Interviewer: How does a nanobody grip a surface that mixes acidic side chains, greasy patches and exposed backbone? That is the problem at this site on a toxin from Aurantimonas sp. 22II-16-19i.

The target sequence: MKIAWSDEKDAILKQQYGFGFDRVVVALSAERLLDERAHPNRVRYPHQYQWIVEIDGYAWVVPFVRRADGVFFKTMYPSRKATKHYLESRK

The starting nanobody, numbered sequentially: DVQLQASGGGSVQAGGSLRLSCVASQNISGLWLVGWYRQVPGSQRERVALIAGKRERYAGSVEGRFTISRDNAKNSIYLQMNNLKPEDSAVYYCRAASLLEYWGQGTQVTVSS

Backbone model:
């Protein structure tokens, strides 16, 4: 069972945000998973799902796919809309 | 490997109640998500209720009528369904998930008017 991602994408995320996918792993282990939902663009991404995770008080969207032995993270991005919905609405 | 066994479905008249149960073959306290989903023939499976961490989430069509709970000591997930309507008729599936996901076999709920 494993979590996997592209090392190239992770490096881009670290340059962009100052951290990468390992912070998602920390958040999941710390019970900061807020939701799992189908990707809203079902036409373009019919097999992708999203985890919504709390990192440093803000909601991050983590698109992923499931594999037989774990998950593969596609990317991550902070979301003001998700922060309002999941953290400020207290749901 | 975790196996989920769903039960508690049946036939009930509109306005009635049912309690669905889902028993896991092993400890599920470490799994990040537990939920109930439902499916009618010809439609996609839809989420009914979910627990993620300490948060419960419900489909709008069932909010206020259904309550999800988990009992880690009994390795069980429950769905209390009150004020049932004919549109609630479906096969209900329990789910528990983290890096892997596990599904129950389904239990039929039929609500007649």
């Amino acid at each position: 069972m494993k979590i996997a991602w592209s090392d190239e994408k992770d490096a881009i995320l670290k340059q962009q945000y100052g951290f990468g996918f390992d912070r998602v792993v920390v958040a999941l282990s710390a019970e900061r998973l807020l939701d799992e939902r189908a990707h809203p663009n079902r036409v373009r991404y019919p097999h992708q799902y999203q985890w919504i995770v709390e990192i440093d008080g803000y909601a991050w969207v983590v698109p992923f796919v499931r594999r037989a032995d774990g998950v593969f993270f596609k990317t991550m991005y902070p979301s003001r809309k998700a922060t309002k919905h999941y953290l400020e609405s207290r749901k | 490997d975790v196996q989920l066994q769903a039960s508690g479905g049946g036939s009930v008249q509109a306005g009635g109640s049912l309690r669905l149960s889902c028993v896991a073959s092993q400890n599920i306290s470490g799994l990040w998500l537990v939920g109930w989903y439902r499916q009618v023939p010809g439609s996609q499976r839809e989420r009914v209720a979910l627990i993620a961490g300490k948060r419960e989430r419900y489909a709008g069509s069932v909010e206020g009528r259904f309550t999800i709970s988990r009992d880690n000591a009994k390795n069980s997930i429950y769905l209390q369904m009150n004020n049932l309507k004919p549109e609630d008729s479906a096969v209900y599936y329990c789910r528990a998930a983290s890096l892997l996901e596990y599904w129950g076999q389904g239990t039929q709920v039929t609500v007649s008017s």

Designer: Every structure here is predicted, and every binding outcome is computed from those structures, not measured.

Interviewer: The start is our first reference. What about binder arginine 57 to tyrosine, in CDR2? The arginine hydrogen-bonds to the target's Leu34 backbone and lies against its Asp35 and Tyr86.

Designer: Computed binding drops sharply, with no reliable placement of the nanobody. The bulky ring may fit poorly here.

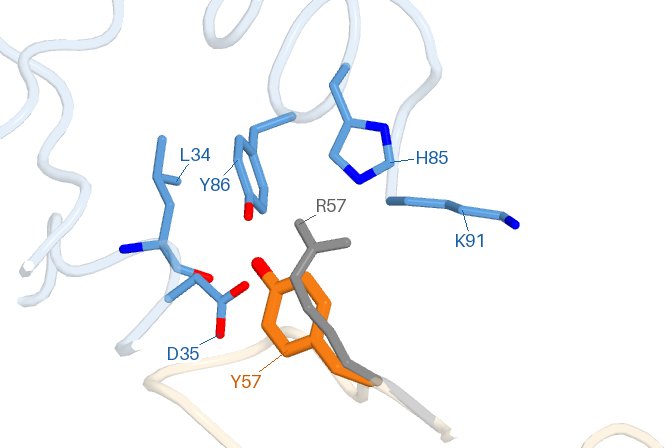
Arginine 57 (gray) to tyrosine (orange), overlaid on the reference pose near target Leu34, Asp35 and Tyr86 (blue). In every panel, a dashed line is a polar contact in that particular model; only those that persist from model to model count as bonds in the text.

Interviewer: And leucine 99 to arginine, in CDR3? The leucine touches target Ile3, and its backbone hydrogen-bonds to target Arg66.

Designer: The calculation strongly disfavors it and finds no convincing complex. A positive charge probably suits neither neighbor.

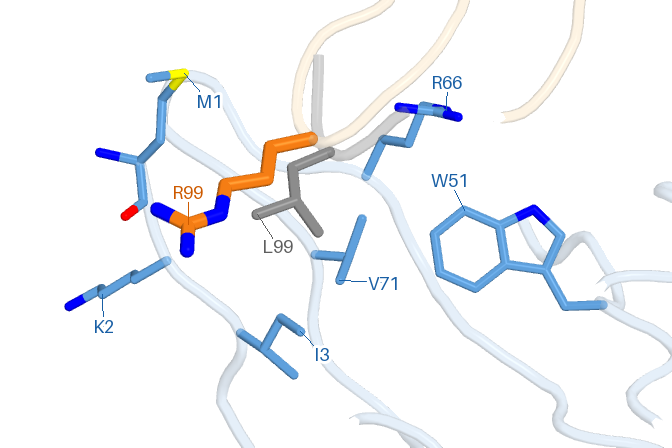
Leucine 99 to arginine, overlaid near target Ile3 and Arg66.

Interviewer: Glycine 53 to serine? This CDR2 glycine only grazes target Leu33.

Designer: That is predicted to strengthen binding and becomes the reference. Serine hydrogen-bonds to the target backbone at Glu31 and Leu33, and binder Arg55 also reaches that Glu31 backbone. A small polar group seems to satisfy exposed peptide groups.

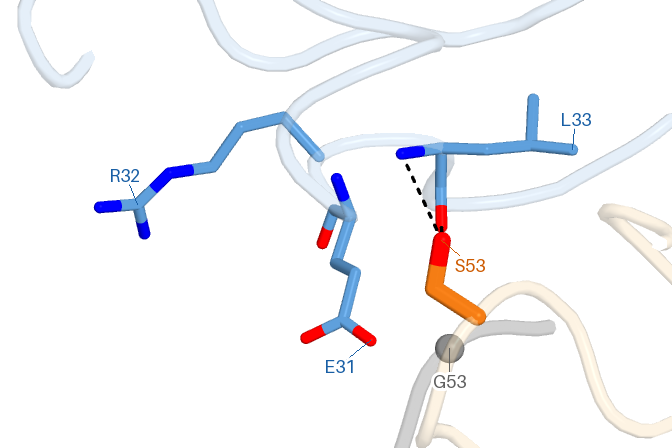
Glycine 53 to serine, beside target Glu31 and Leu33.

Interviewer: Leucine 99 to aspartate? The leucine now rests against target Met1, Lys2 and Ile3.

Designer: This mutant is far less likely to bind, by the model, and has no dependable pose. With either charge disfavored, the patch appears to want a hydrophobic partner.

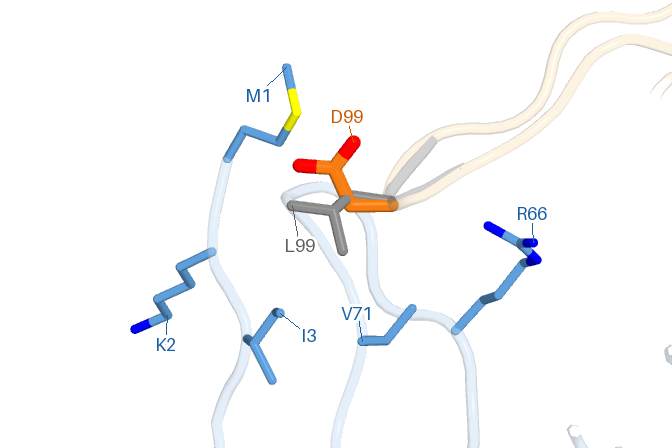
Leucine 99 to aspartate, overlaid near target Met1, Lys2 and Ile3.

Interviewer: Arginine 57 to histidine, at the contact with target Leu34, Asp35 and Tyr86?

Designer: Computed binding falls steeply. Histidine keeps those contacts, but binder Arg47 and Arg55 lose hydrogen bonds to the target backbone, and binder Leu33 leaves target Leu33. The surrounding interface may shift.

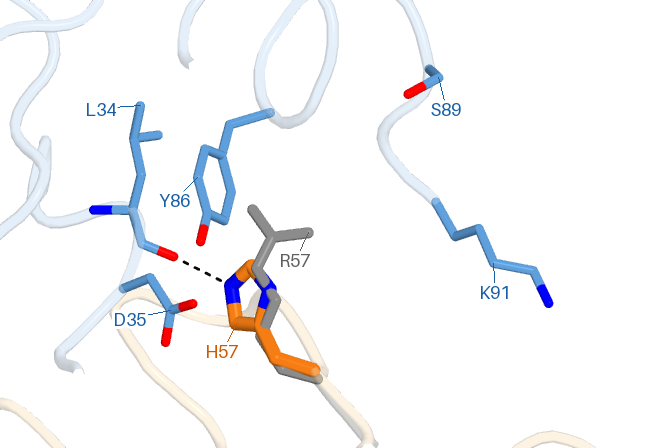
Arginine 57 to histidine, beside target Leu34, Asp35 and Tyr86.

Interviewer: Arginine 95 to serine, in CDR3? The arginine forms a salt bridge with target Glu36 but sits near positively charged target Arg66.

Designer: It is computed to be very unfavorable. Serine makes no lasting contact, and binder Glu101 now lies near target Glu36. The bridge probably outweighs the repulsion between the arginines.

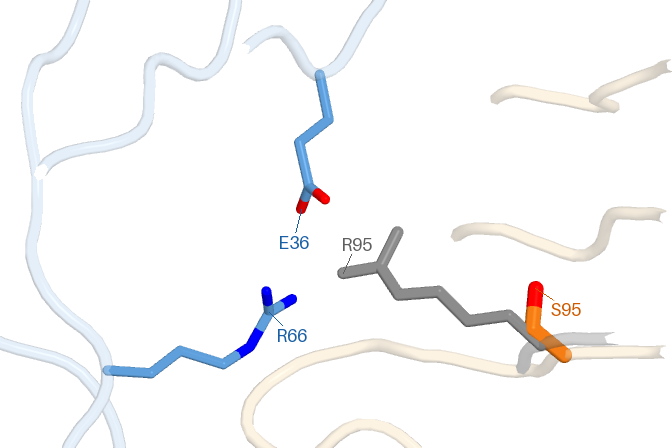
Arginine 95 to serine, with target Glu36 and Arg66.

Interviewer: Tryptophan 32 to phenylalanine, alanine 52 to serine and arginine 95 to methionine together? The CDR1 tryptophan touches target Leu28 and Trp51, the alanine target Leu33, and the arginine target Glu36.

Designer: They are predicted to weaken binding greatly, leaving no credible complex. Losing the salt bridge could contribute, but no replacement is isolated.

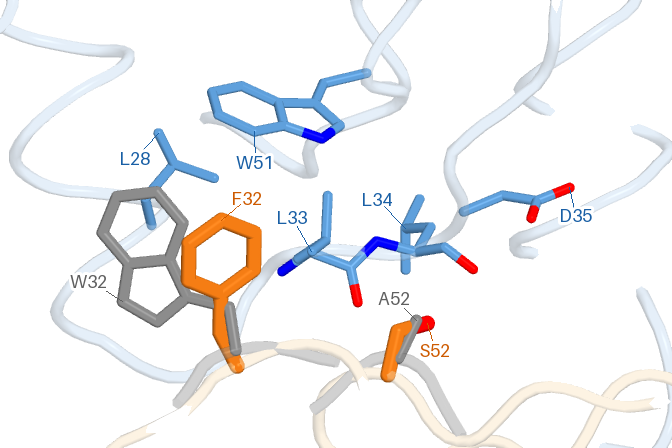
Tryptophan 32 to phenylalanine and alanine 52 to serine, overlaid near target Leu28, Leu33 and Trp51.

Interviewer: Serine 53 to histidine with lysine 54 to glycine? The serine bonds to target backbone, and the lysine pairs with target Glu31.

Designer: The calculation heavily disfavors the pair. Histidine touches target Glu31 and Leu33 without the hydrogen bonds, and glycine offers no salt bridge. Either loss could matter.

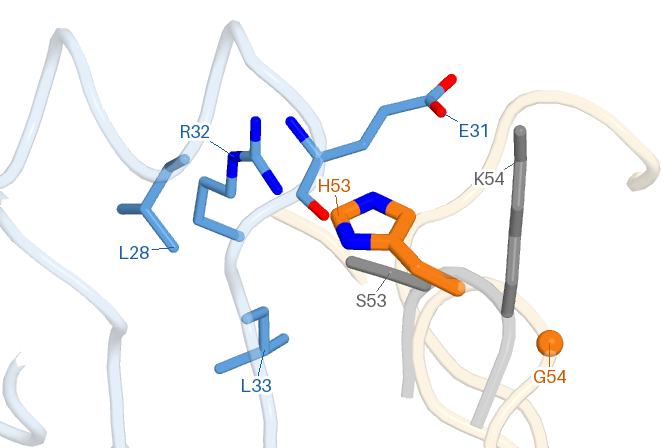
Serine 53 to histidine and lysine 54 to glycine, near target Glu31 and Leu33.

Interviewer: Leucine 31 to methionine with serine 98 to glycine? The CDR1 leucine has no stable contact, while the CDR3 serine's backbone bonds to target Arg66.

Designer: Computed binding goes up, and both join the reference. Methionine makes no stable contact either, and glycine keeps the bond. Binder Lys54 settles against target Glu31, while binder Glu101 loses a salt bridge to target Arg66. These contacts don't clearly explain the gain.

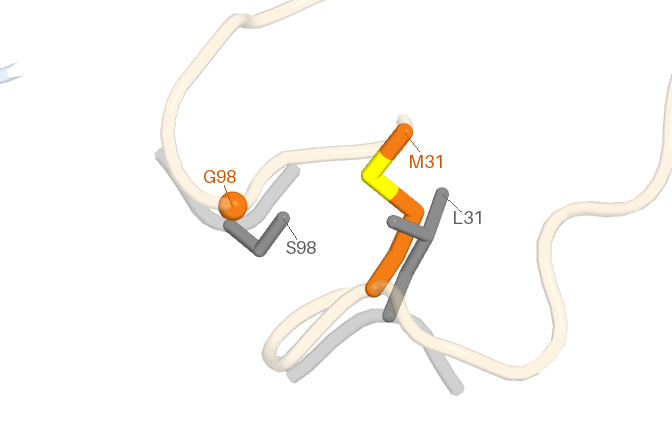
Leucine 31 to methionine and serine 98 to glycine, with no target residue close enough to draw.

Interviewer: Serine 53 to valine with glycine 98 to lysine? The serine bonds to target Leu33's backbone, the glycine to target Arg66.

Designer: Binding is much less likely, by the model. Lysine preserves its backbone bond, but valine has no hydroxyl to offer, and binder Ala52 and Lys54 lose packing. Branching may disturb CDR2, though the lysine could share responsibility.

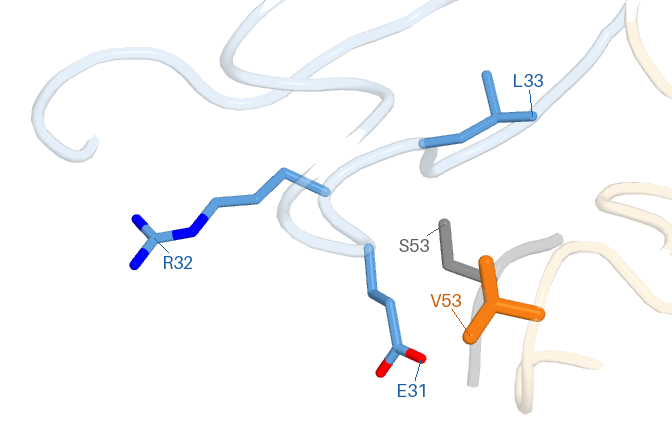
Serine 53 to valine, near target Glu31 and Leu33.

Interviewer: Tryptophan 32 to valine with arginine 95 to glutamine? The tryptophan covers target Leu28 and Trp51, and the arginine pairs with target Glu36.

Designer: Computed binding plunges, and no trustworthy pose emerges. Lost aromatic surface and lost charge are both plausible causes.

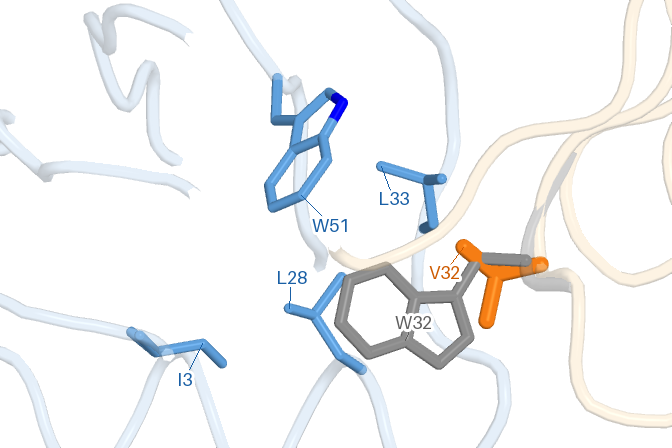
Tryptophan 32 to valine, with target Leu28 and Trp51.

Interviewer: Serine 53 to arginine, arginine 57 to tyrosine and leucine 100 to methionine? The first two bond to target backbone, and the CDR3 leucine touches target Met1 and Asp69.

Designer: This is computed to be highly unfavorable, with no settled placement. The tyrosine, already disfavored alone, may be enough to explain it.

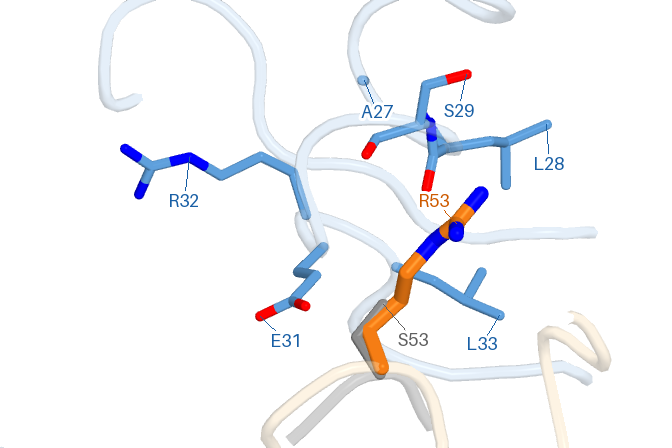
Serine 53 to arginine, overlaid near target Glu31 and Leu33.

Interviewer: Tryptophan 32 to phenylalanine alone, against target Leu28 and Trp51?

Designer: Predicted binding is about unchanged, so the reference stays. Phenylalanine keeps both contacts and adds target Leu33, while binder Arg57 trades its backbone bond for a salt bridge with target Asp35. A smaller aromatic ring apparently suffices.

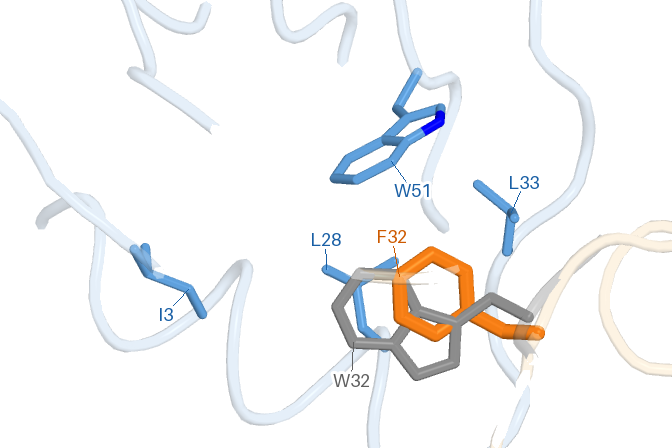
Tryptophan 32 to phenylalanine, beside target Leu28, Leu33 and Trp51.

Interviewer: Glycine 98 to isoleucine with leucine 100 to aspartate? The glycine bonds to target Arg66, and the leucine meets target Met1 and Asp69.

Designer: They are predicted to weaken binding severely, and the pose is uncertain. Aspartate may repel target Asp69, or isoleucine may crowd the loop.

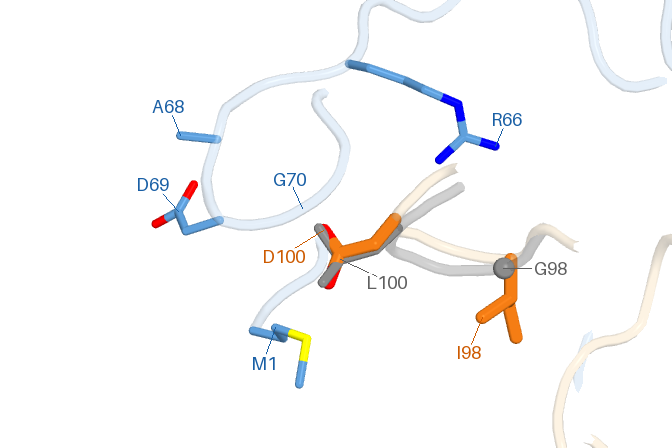
Glycine 98 to isoleucine and leucine 100 to aspartate, overlaid near target Met1, Arg66 and Asp69.

Interviewer: Leucine 50 to phenylalanine, arginine 55 to lysine and leucine 100 to aspartate? In order, the originals brush target Asp35 and Glu36, lean on target Leu34, and meet target Met1 and Asp69.

Designer: Computed binding goes far down. Phenylalanine only skims target Asp35, lysine holds no contact, and aspartate keeps just target Met1. Lost packing at either of the latter two positions could be responsible.

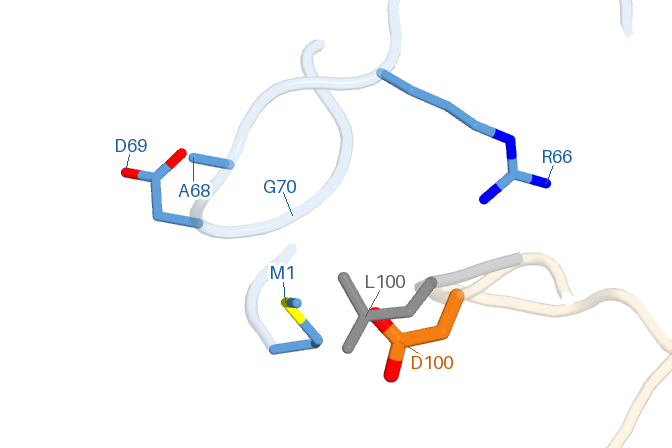
Leucine 100 to aspartate, with target Met1 and Asp69.

Interviewer: Serine 53 to asparagine with leucine 100 to phenylalanine? The serine touches target Glu31 and Leu33, the leucine target Met1 and Asp69.

Designer: The calculation strongly disfavors this mutant. Asparagine bonds to the backbone of both its neighbors, but phenylalanine misses target Met1, and binder Lys54 loses its bridge to target Glu31. The hydrogen bonds apparently cannot compensate.

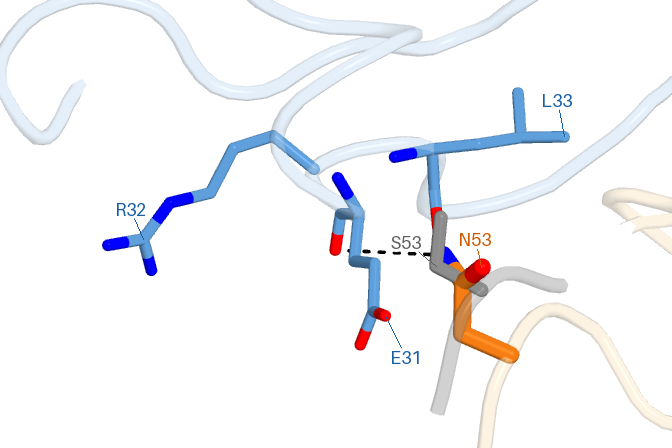
Serine 53 to asparagine, beside target Glu31 and Leu33.

Interviewer: Arginine 55 to valine? This CDR2 arginine lies against target Leu34.

Designer: It is far less likely to bind, by the model, with no reliable complex. Valine may lack the reach or polarity needed here.

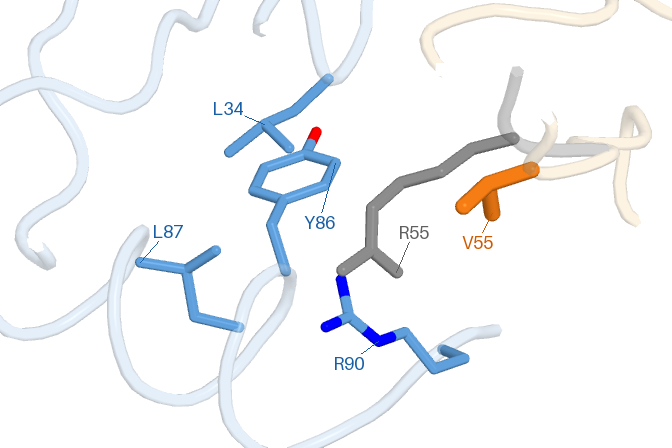
Arginine 55 to valine, with target Leu34 and Tyr86.

Interviewer: Tryptophan 32 to phenylalanine, glutamate 56 to isoleucine and arginine 57 to histidine? The tryptophan touches target Leu28 and Trp51, the glutamate nothing consistently, and the arginine target Leu34, Asp35 and Tyr86.

Designer: The combination is predicted to strengthen binding and becomes the reference. Phenylalanine adds target Leu33, isoleucine has no steady partner, and histidine keeps arginine's contacts. Binder Arg55 gains a bond to target Tyr86's backbone, and binder Glu101 regains its bridge to target Arg66. Phenylalanine alone is neutral and histidine alone strongly disfavored in an earlier reference, so context seems to matter, and no single replacement earns the credit.

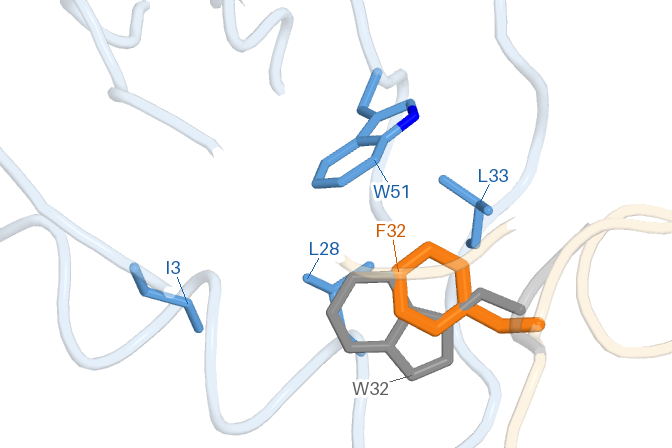
Tryptophan 32 to phenylalanine, among target Leu28, Leu33 and Trp51.

Interviewer: Which design is best overall?

Designer: That one, carrying Met31, Phe32, Ser53, Ile56, His57 and Gly98. Its computed binding is far above the start's, and its interface is predicted with confidence.

Its sequence: DVQLQASGGGSVQAGGSLRLSCVASQNISGMFLVGWYRQVPGSQRERVALIASKRIHYAGSVEGRFTISRDNAKNSIYLQMNNLKPEDSAVYYCRAAGLLEYWGQGTQVTVSS

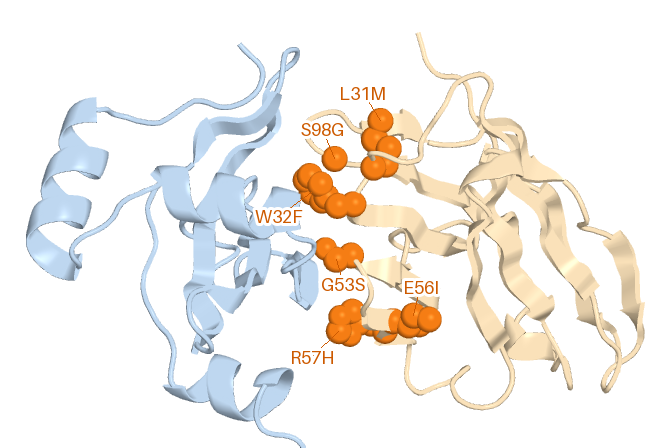
The final complex, with the target pale blue, the binder pale orange and the changed side chains as orange spheres.

Interviewer: What does this target want from a binder?

Designer: The predictions favor an aromatic ring at binder position 32, over target Leu28 and Trp51, and leucine at 99, against target Ile3. In CDR2 they favor serine at 53 and arginine at 55, with arginine or, in a suitable context, histidine at 57, all able to bond to target backbone. The best design also keeps binder Arg47, Lys54 and Arg95 paired with target Asp35, Glu31 and Glu36, respectively.

They disfavor charge at binder position 99, tyrosine at 57, valine at 55 and giving up Arg95. Larger residues at 53 and replacements of binder Leu100 also look risky, though that evidence comes only from combined replacements.